Scientist: The target is a DUF4329 domain-containing protein from Rhodobacterales.

Target sequence: MRSILALLLVLAHPALAQHKKPEHAAAYYALREIQQRSVEESREYCGFIGYDSAGVLRTTPASPGTLASCTIKPAPRDWTVVASYHSHGGWTEQYDDEVPSPTDMYSDINSQTNGYVGTPGGRIWFFDWQRRVAVQLCGLGCLYQDPIFTTRGSRSVRDRYAFEQLLNRFGE

Starting minibinder: MSEEDAYEIVKRVLDEYGVDVSEDQIRSLARAIIRERGPGSRYKISRDVVKVIEHYLLNELGLDNPDGIVLSIAKYLYEKVKEQ

Backbone model:
């Protein structure tokens, strides 16, 4: 039973096959659940990832945010929160949503939690707050992609950024 | 992009939407945009700048659904950055 379930999950979810950490998998499923709605409504959705008192990894139900922000409802007090996740909403030509923002990363560092970001292009980012590195867990179209998304005229997006490299990308 | 450029963009968009604000409020948002952004990015507006605009419109001006205004300001800021 456990081997069959693990095999089915790997076969059905390409992002899981690339990243075998349970935390990454939890983030993928949470983001997949809200990504299309986030794109269609042009609003962020956000939540926590944590271990409950029994040591089971869980995610909170996503909170609906606004165009550019999302306030995460508190996790249950008996959880050990290890990460947050949020989506960036729909694609626009005017602003750079395909990578974590400086504020996203500062928030992760200050909270001492990892951060996961789903982008309008359907990318998933993992920010390791301790190493201060953002890694693209899966690329374009891994999540539902905004139908109007295009890379035309956009800055290239690397697979990995050190924190300082992302600050530099935004002129900070 | 200068604070004065941001001031003119903010003023233009708020006037277009009929939002009645003081010159001090326009200047305050323009300063917040420049402080968050800095003048040197060559491509797109940072999402953090969009957050600053949204926060100000919602919380300092008390607007109920500012999405159109936020996107309009972002559009003009983006076009201004491309000129540079």
């Amino acid at each position: 039973m456990r081997s069959i379930l693990a095999l089915l999950l790997v076969l059905a979810h390409p992002a899981l096959a690339q990243h075998k950490k349970p935390e990454h998998a939890a983030a993928y499923y949470a983001l997949r659940e809200i990504q299309q709605r986030s794109v269609e409504e042009s609003r962020e959705y956000c939540g926590f990832i944590g271990y409950d008192s029994a040591g089971v990894l869980r995610t909170t139900p996503a909170s609906p945010g606004t165009l550019a922000s999302c306030t995460i409802k508190p996790a249950p007090r008996d959880w050990t929160v290890v990460a947050s996740y949020h989506s960036h909403g729909g694609w626009t030509e005017q602003y750079d949503d395909e990578v974590p923002s400086p504020t996203d990363m500062y928030s992760d560092i200050n909270s001492q939690t990892n951060g996961y970001v789903g982008t309008p292009g359907g990318r998933i980012w993992f920010f390791d707050w301790q190493r201060r590195v953002a890694v693209q867990l899966c690329g374009l179209g891994c999540l539902y992609q905004d139908p109007i998304f295009t890379t035309r005229g956009s800055r290239s997006v690397r697979d990995r950024y050190a924190f300082e490299q992302l600050l530099n990308r935004f002129g900070e | 992009m200068s604070e004065e450029d941001a001031y003119e963009i903010v003023k233009r968009v708020l006037d277009e939407y009929g939002v009645d604000v003081s010159e001090d409020q326009i200047r305050s948002l323009a300063r917040a945009i420049i402080r968050e952004r800095g003048p040197g990015s060559r491509y797109k507006i940072s999402r953090d700048v969009v957050k600053v605009i949204e926060h100000y419109l919602l919380n300092e001006l008390g607007l109920d659904n500012p999405d159109g205004i936020v996107l309009s300001i972002a559009k003009y800021l983006y076009e201004k950055v491309k000129e540079q």

Colleague: The structures are computed, so every effect on binding is a prediction, not a measurement.

Scientist: What does A74N do in the binder's fourth helix?

Colleague: Predicted binding is much weaker. Alanine only grazes target Q94 and Y95, and with asparagine the binder cannot be placed reliably. There may be little room for a larger, polar side chain.

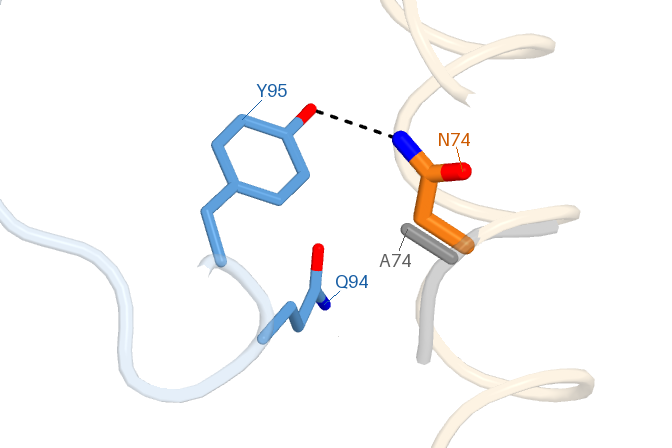
A74N beside target Q94 and Y95, with the old side chain gray, the new one orange and target residues blue. Here and below, any dashes link polar atoms that lie close in one sampled model; the description keeps to bonds found in a majority of the models.

Scientist: What about S46D in the loop before helix 3, with D48E in that helix?

Colleague: The modelled interface deteriorates sharply. Binder S46 lies against target F170, and binder D48 hydrogen-bonds to target S101 and T103; after the substitutions, no dependable complex emerges. Added charge near target E172 or glutamate's extra length could be responsible.

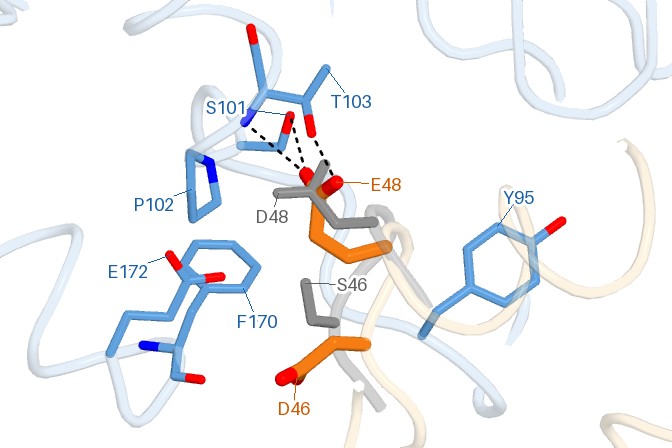
S46D and D48E near target S101, T103, F170 and E172.

Scientist: And K75Q in helix 4?

Colleague: Computed binding goes down. Both side chains rest against target Q94, and glutamine even adds a hydrogen bond to it, so the contacts do not explain the loss.

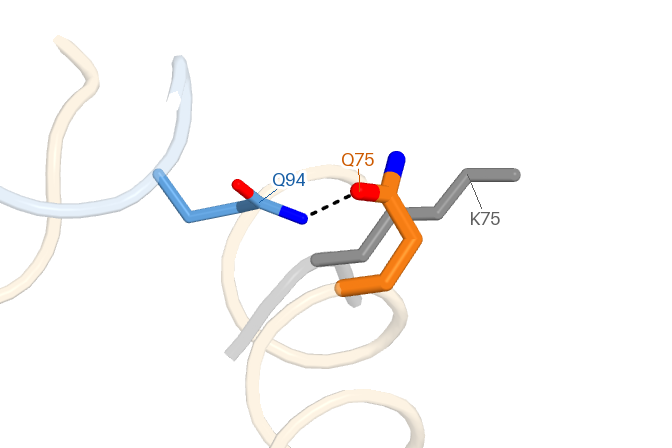
K75Q beside target Q94.

Scientist: How does S46A fare together with D67H in helix 4?

Colleague: Predicted binding is greatly reduced. The original residues touch target F170 and L67, respectively, but this design has no trustworthy placement. Neither substitution can be singled out from this pair.

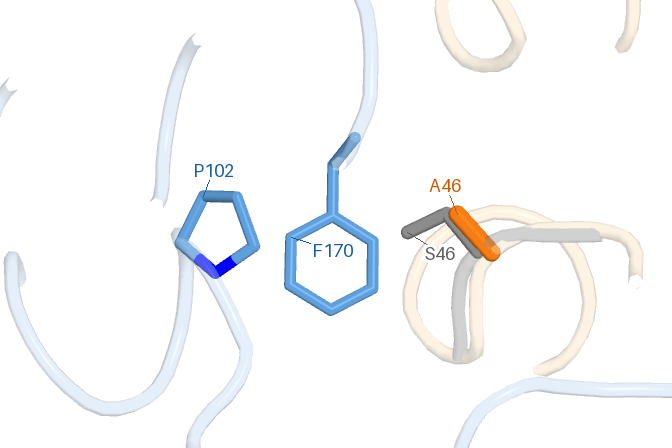
S46A near target P102 and F170.

Scientist: What happens with Y78N in helix 4?

Colleague: The modelled interface improves, making this the best design so far. Tyrosine hydrogen-bonds to target E93 and leans on E93 and Q94. Asparagine instead bonds to both the backbone and side chain of Q94, and binder K75 gains a backbone hydrogen bond there. The compact amide seems to suit Q94 well enough to offset contacts lost by binder K44.

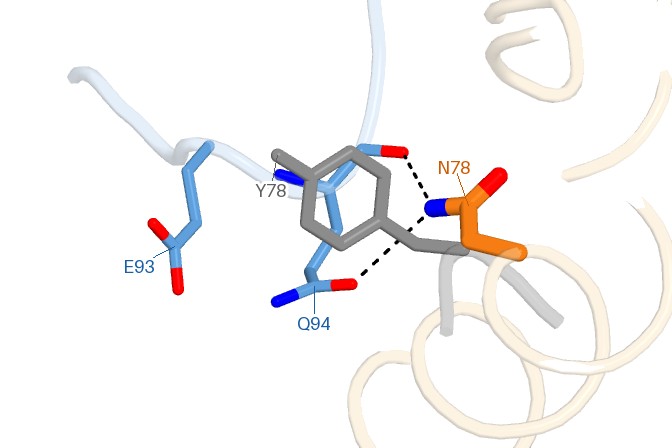
Y78N beside target E93 and Q94.

Scientist: Keeping N78, what do the loop substitutions G40L and K44F do?

Colleague: They are predicted to weaken binding. Position 40 only brushes target G171 either way. Phenylalanine lies against target D96, S154 and R155, giving up lysine's contact with target Y95 and hydrogen bond to the E93 backbone. Binder K51 also loses its bond to target A68. Those losses may matter, as may the flexibility lost with glycine.

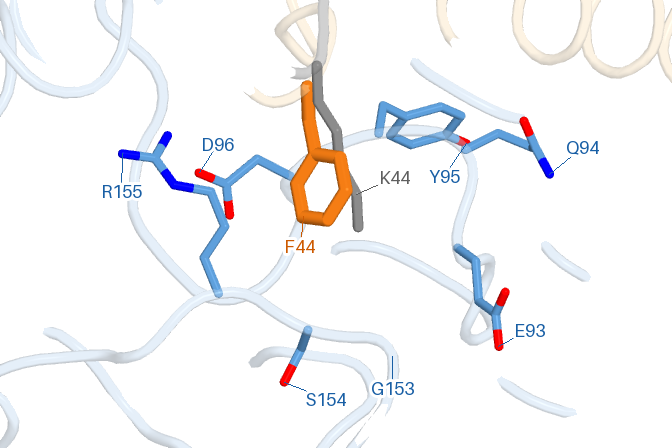
K44F among target E93, Y95, D96, S154 and R155.

Scientist: And E54Y in helix 3?

Colleague: Computed binding drops steeply. Glutamate hydrogen-bonds to target T66 and the backbone of L67 and A68, whereas tyrosine merely rests against T66 and L67. Binder K51 loses its bond to target A68, although binder H55 gains one to target S69. This patch appears to prefer a carboxylate that accepts hydrogen bonds over a bulky ring.

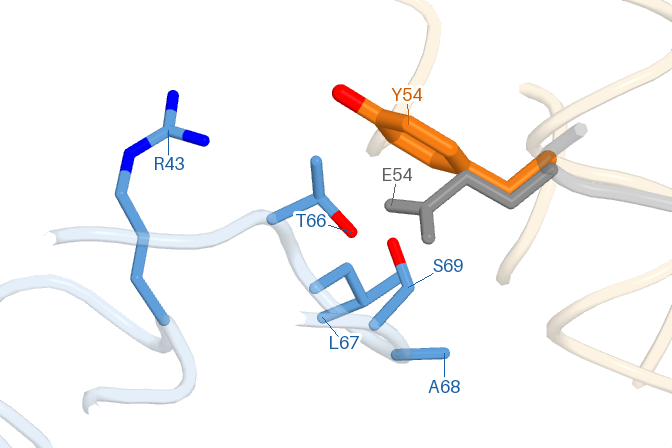
E54Y near target T66, L67, A68 and S69.

Scientist: What about E54D with D67N?

Colleague: Predicted binding is stronger, and both carry forward in the best design so far. The shorter aspartate keeps the bonds to target T66 and A68 while releasing L67. Asparagine stays against target L67 and adds a hydrogen bond to the target S42 backbone, and binder L58 now meets target T66. The new contacts plausibly help, though the credit cannot be divided.

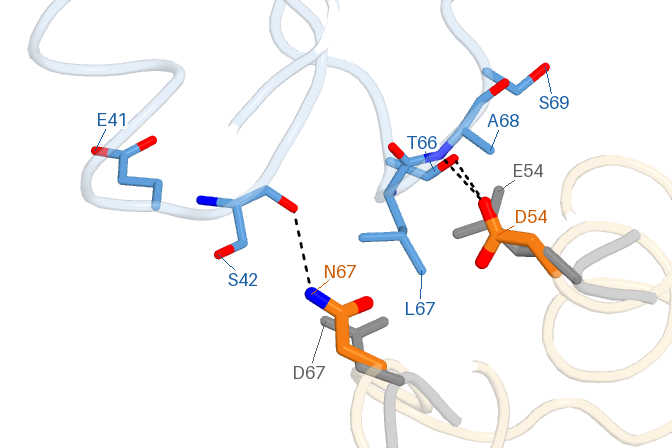
E54D and D67N near target S42, T66, L67 and A68.

Scientist: Suppose V50S in helix 3 accompanies A74N?

Colleague: The modelled interface deteriorates badly, leaving no reliable arrangement. Valine provides a nonpolar contact with target Y95 that serine would probably weaken. But A74N alone has a similar effect on the starting design, so the cost of V50S is unclear.

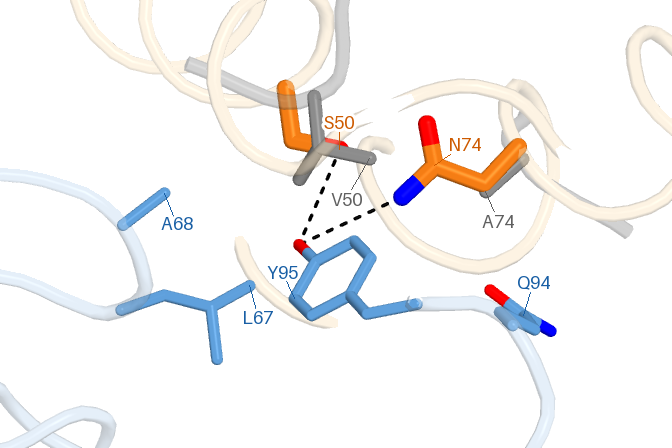
V50S and A74N near target L67, A68, Q94 and Y95.

Scientist: How about D54E, plus V70A in helix 4?

Colleague: Predicted binding is far weaker. Glutamate recovers its contacts with target L67, but alanine scarcely reaches that leucine, which valine sits against. Binder L58 also loses target T66, and binder N67 its bond to target S42. Poorer hydrophobic cover of L67 may contribute, but V70A is not isolated.

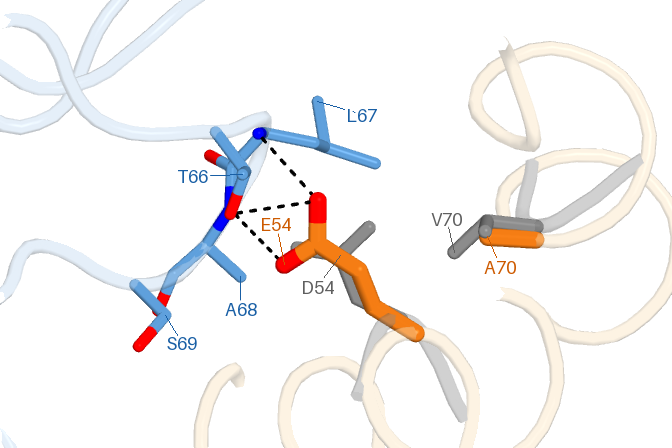
D54E and V70A around target T66, L67 and A68.

Scientist: What does I45Q do in the loop?

Colleague: It is predicted to weaken binding. In the best design so far, isoleucine only skims target Q94 and Y95. Glutamine makes a backbone-to-backbone hydrogen bond with target D96, and binder R42 and R47 gain bonds too, so the contacts leave the decline unexplained.

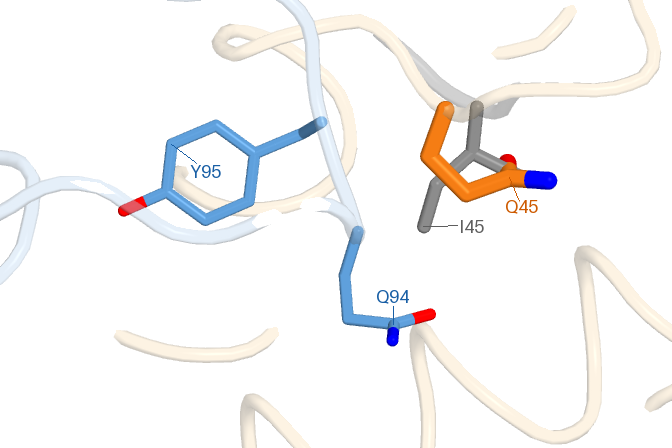
I45Q beside target Q94 and Y95.

Scientist: And L71H in helix 4?

Colleague: Computed binding goes down. Leucine nestles against target L67 and T92; histidine keeps L67 and trades T92 for Y95, to which it hydrogen-bonds. That bond may not repay the cost of placing a polar ring among largely nonpolar neighbours.

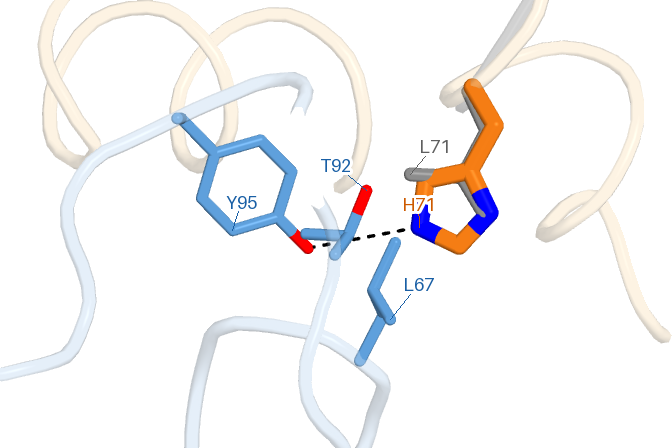
L71H among target L67, T92 and Y95.

Scientist: What about S46A alone?

Colleague: Predicted binding is essentially unchanged, and serine stays. Alanine keeps the contact with target F170, so the hydroxyl looks dispensable. This points to D67H, or the combination, in the earlier pair, although the surrounding design has since changed.

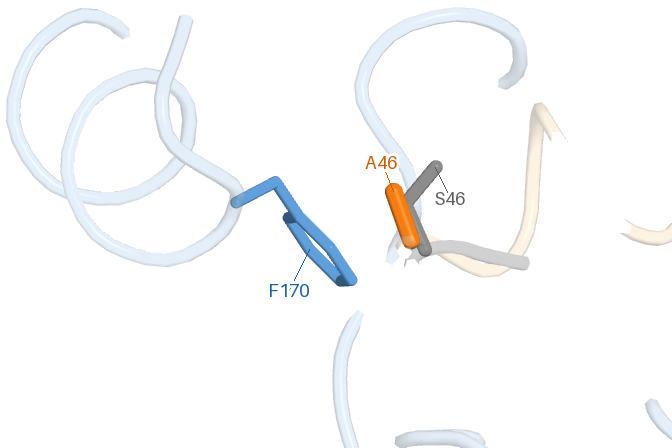
S46A beside target F170.

Scientist: How does R47T in helix 3 fare?

Colleague: Predicted binding is sharply reduced. Arginine forms salt bridges with target E44 and D97 and lies along target A68, H88, Y95 and S101. Threonine retains only Y95, presumably being too short to fill the site, and has no charge to pair with the acids.

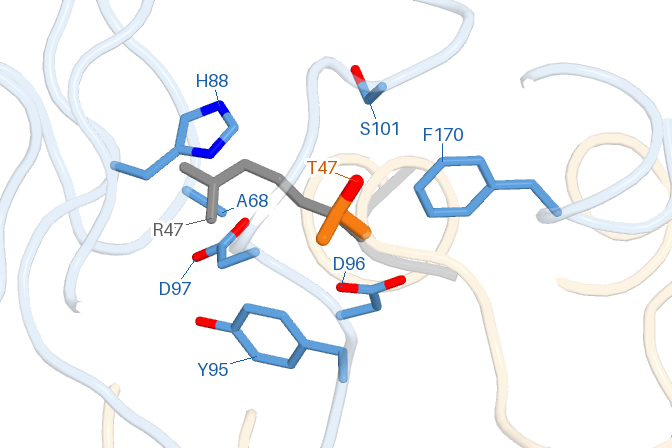
R47T among target A68, H88, Y95, D97 and S101.

Scientist: And L71I?

Colleague: Computed binding holds about level, so leucine remains. Isoleucine preserves the contacts with target L67 and T92 and adds Y95. Alongside the histidine result, this suggests that hydrophobic character matters more here than exact branching.

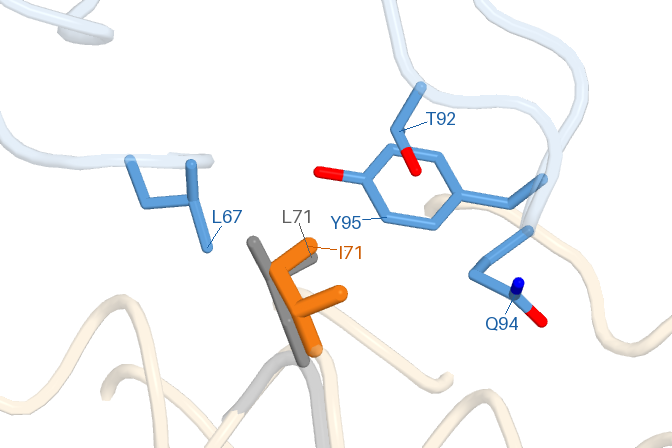
L71I among target L67, T92 and Y95.

Scientist: What happens with V50D and L58F, both in helix 3?

Colleague: The modelled interface deteriorates severely. Valine rests against target Y95 and leucine against target T66, but with the substitutions the binder's position becomes uncertain. Burying a charge beside the Y95 ring is probably costly, and phenylalanine might crowd T66; this design cannot separate the two.

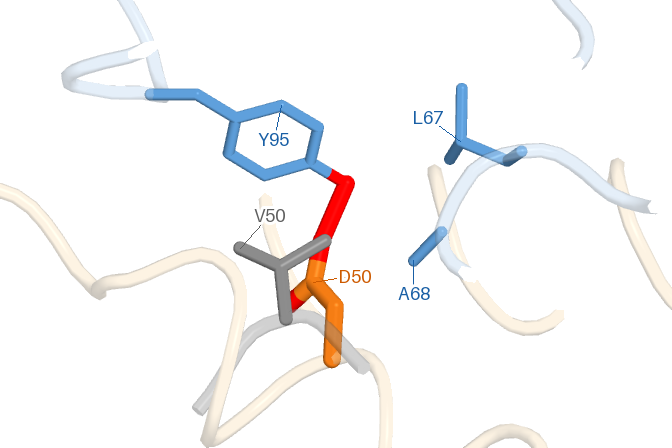
V50D near target L67, A68 and Y95.

Scientist: What do E36K in helix 2 and V70I do together?

Colleague: They are predicted to strengthen binding, and both are kept. Lysine only grazes target T103, but the swap removes a negative charge near target E172. Isoleucine keeps valine's contact with target L67 and offers more nonpolar surface. Binder K75 also regains its backbone bond to target Q94, lost when D54 and N67 come in. Less repulsion, fuller packing or both could explain the gain.

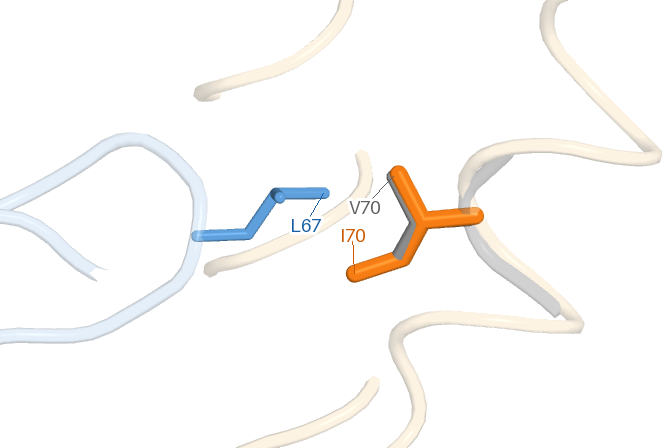
V70I beside target L67.

Scientist: Which design is best overall?

Colleague: The one carrying E36K, E54D, D67N, V70I and Y78N. Its predicted binding is far stronger than that of the starting design, and its interface is modelled with confidence.

Final sequence: MSEEDAYEIVKRVLDEYGVDVSEDQIRSLARAIIRKRGPGSRYKISRDVVKVIDHYLLNELGLDNPNGIILSIAKYLNEKVKEQ

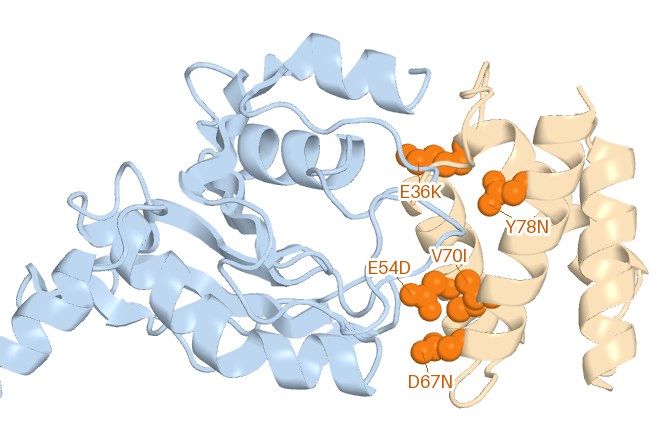
The final complex, with the target pale blue, the binder pale orange and the side chains that differ from the start as orange spheres.

Scientist: So what does this target want from a binder?

Colleague: The predictions favor an arginine at binder position 47, reaching target E44 and D97, with a nonpolar residue such as valine at 50 against target Y95. Along the same helix, binder D48 bonds to target S101 and T103, and a carboxylate at 54 bonds to target T66 and the A68 backbone. Aspartate does well at 54 when paired with asparagine at 67, which reaches the target S42 backbone.

In helix 4, they favor branched hydrophobic side chains over target L67: valine or isoleucine at 70, and leucine or isoleucine at 71. Around target Q94, the preferred residues are a small alanine at 74, lysine at 75 and a hydrogen-bonding asparagine at 78. In the loop, serine or alanine suits 46, while binder G40, K44 and I45 fare better than the replacements tried. Removing the acid at 36, near target E172, may also help.

They argue against threonine at 47, a bulky ring at 54, and the polar replacements at 45, 71 and 74. On the less certain evidence of paired substitutions, they also disfavor a polar residue at 50, alanine at 70, histidine at 67, and aspartate at 46 alongside glutamate at 48. An extra hydrogen bond is not enough on its own, since several designs gain one and are still predicted to bind more weakly.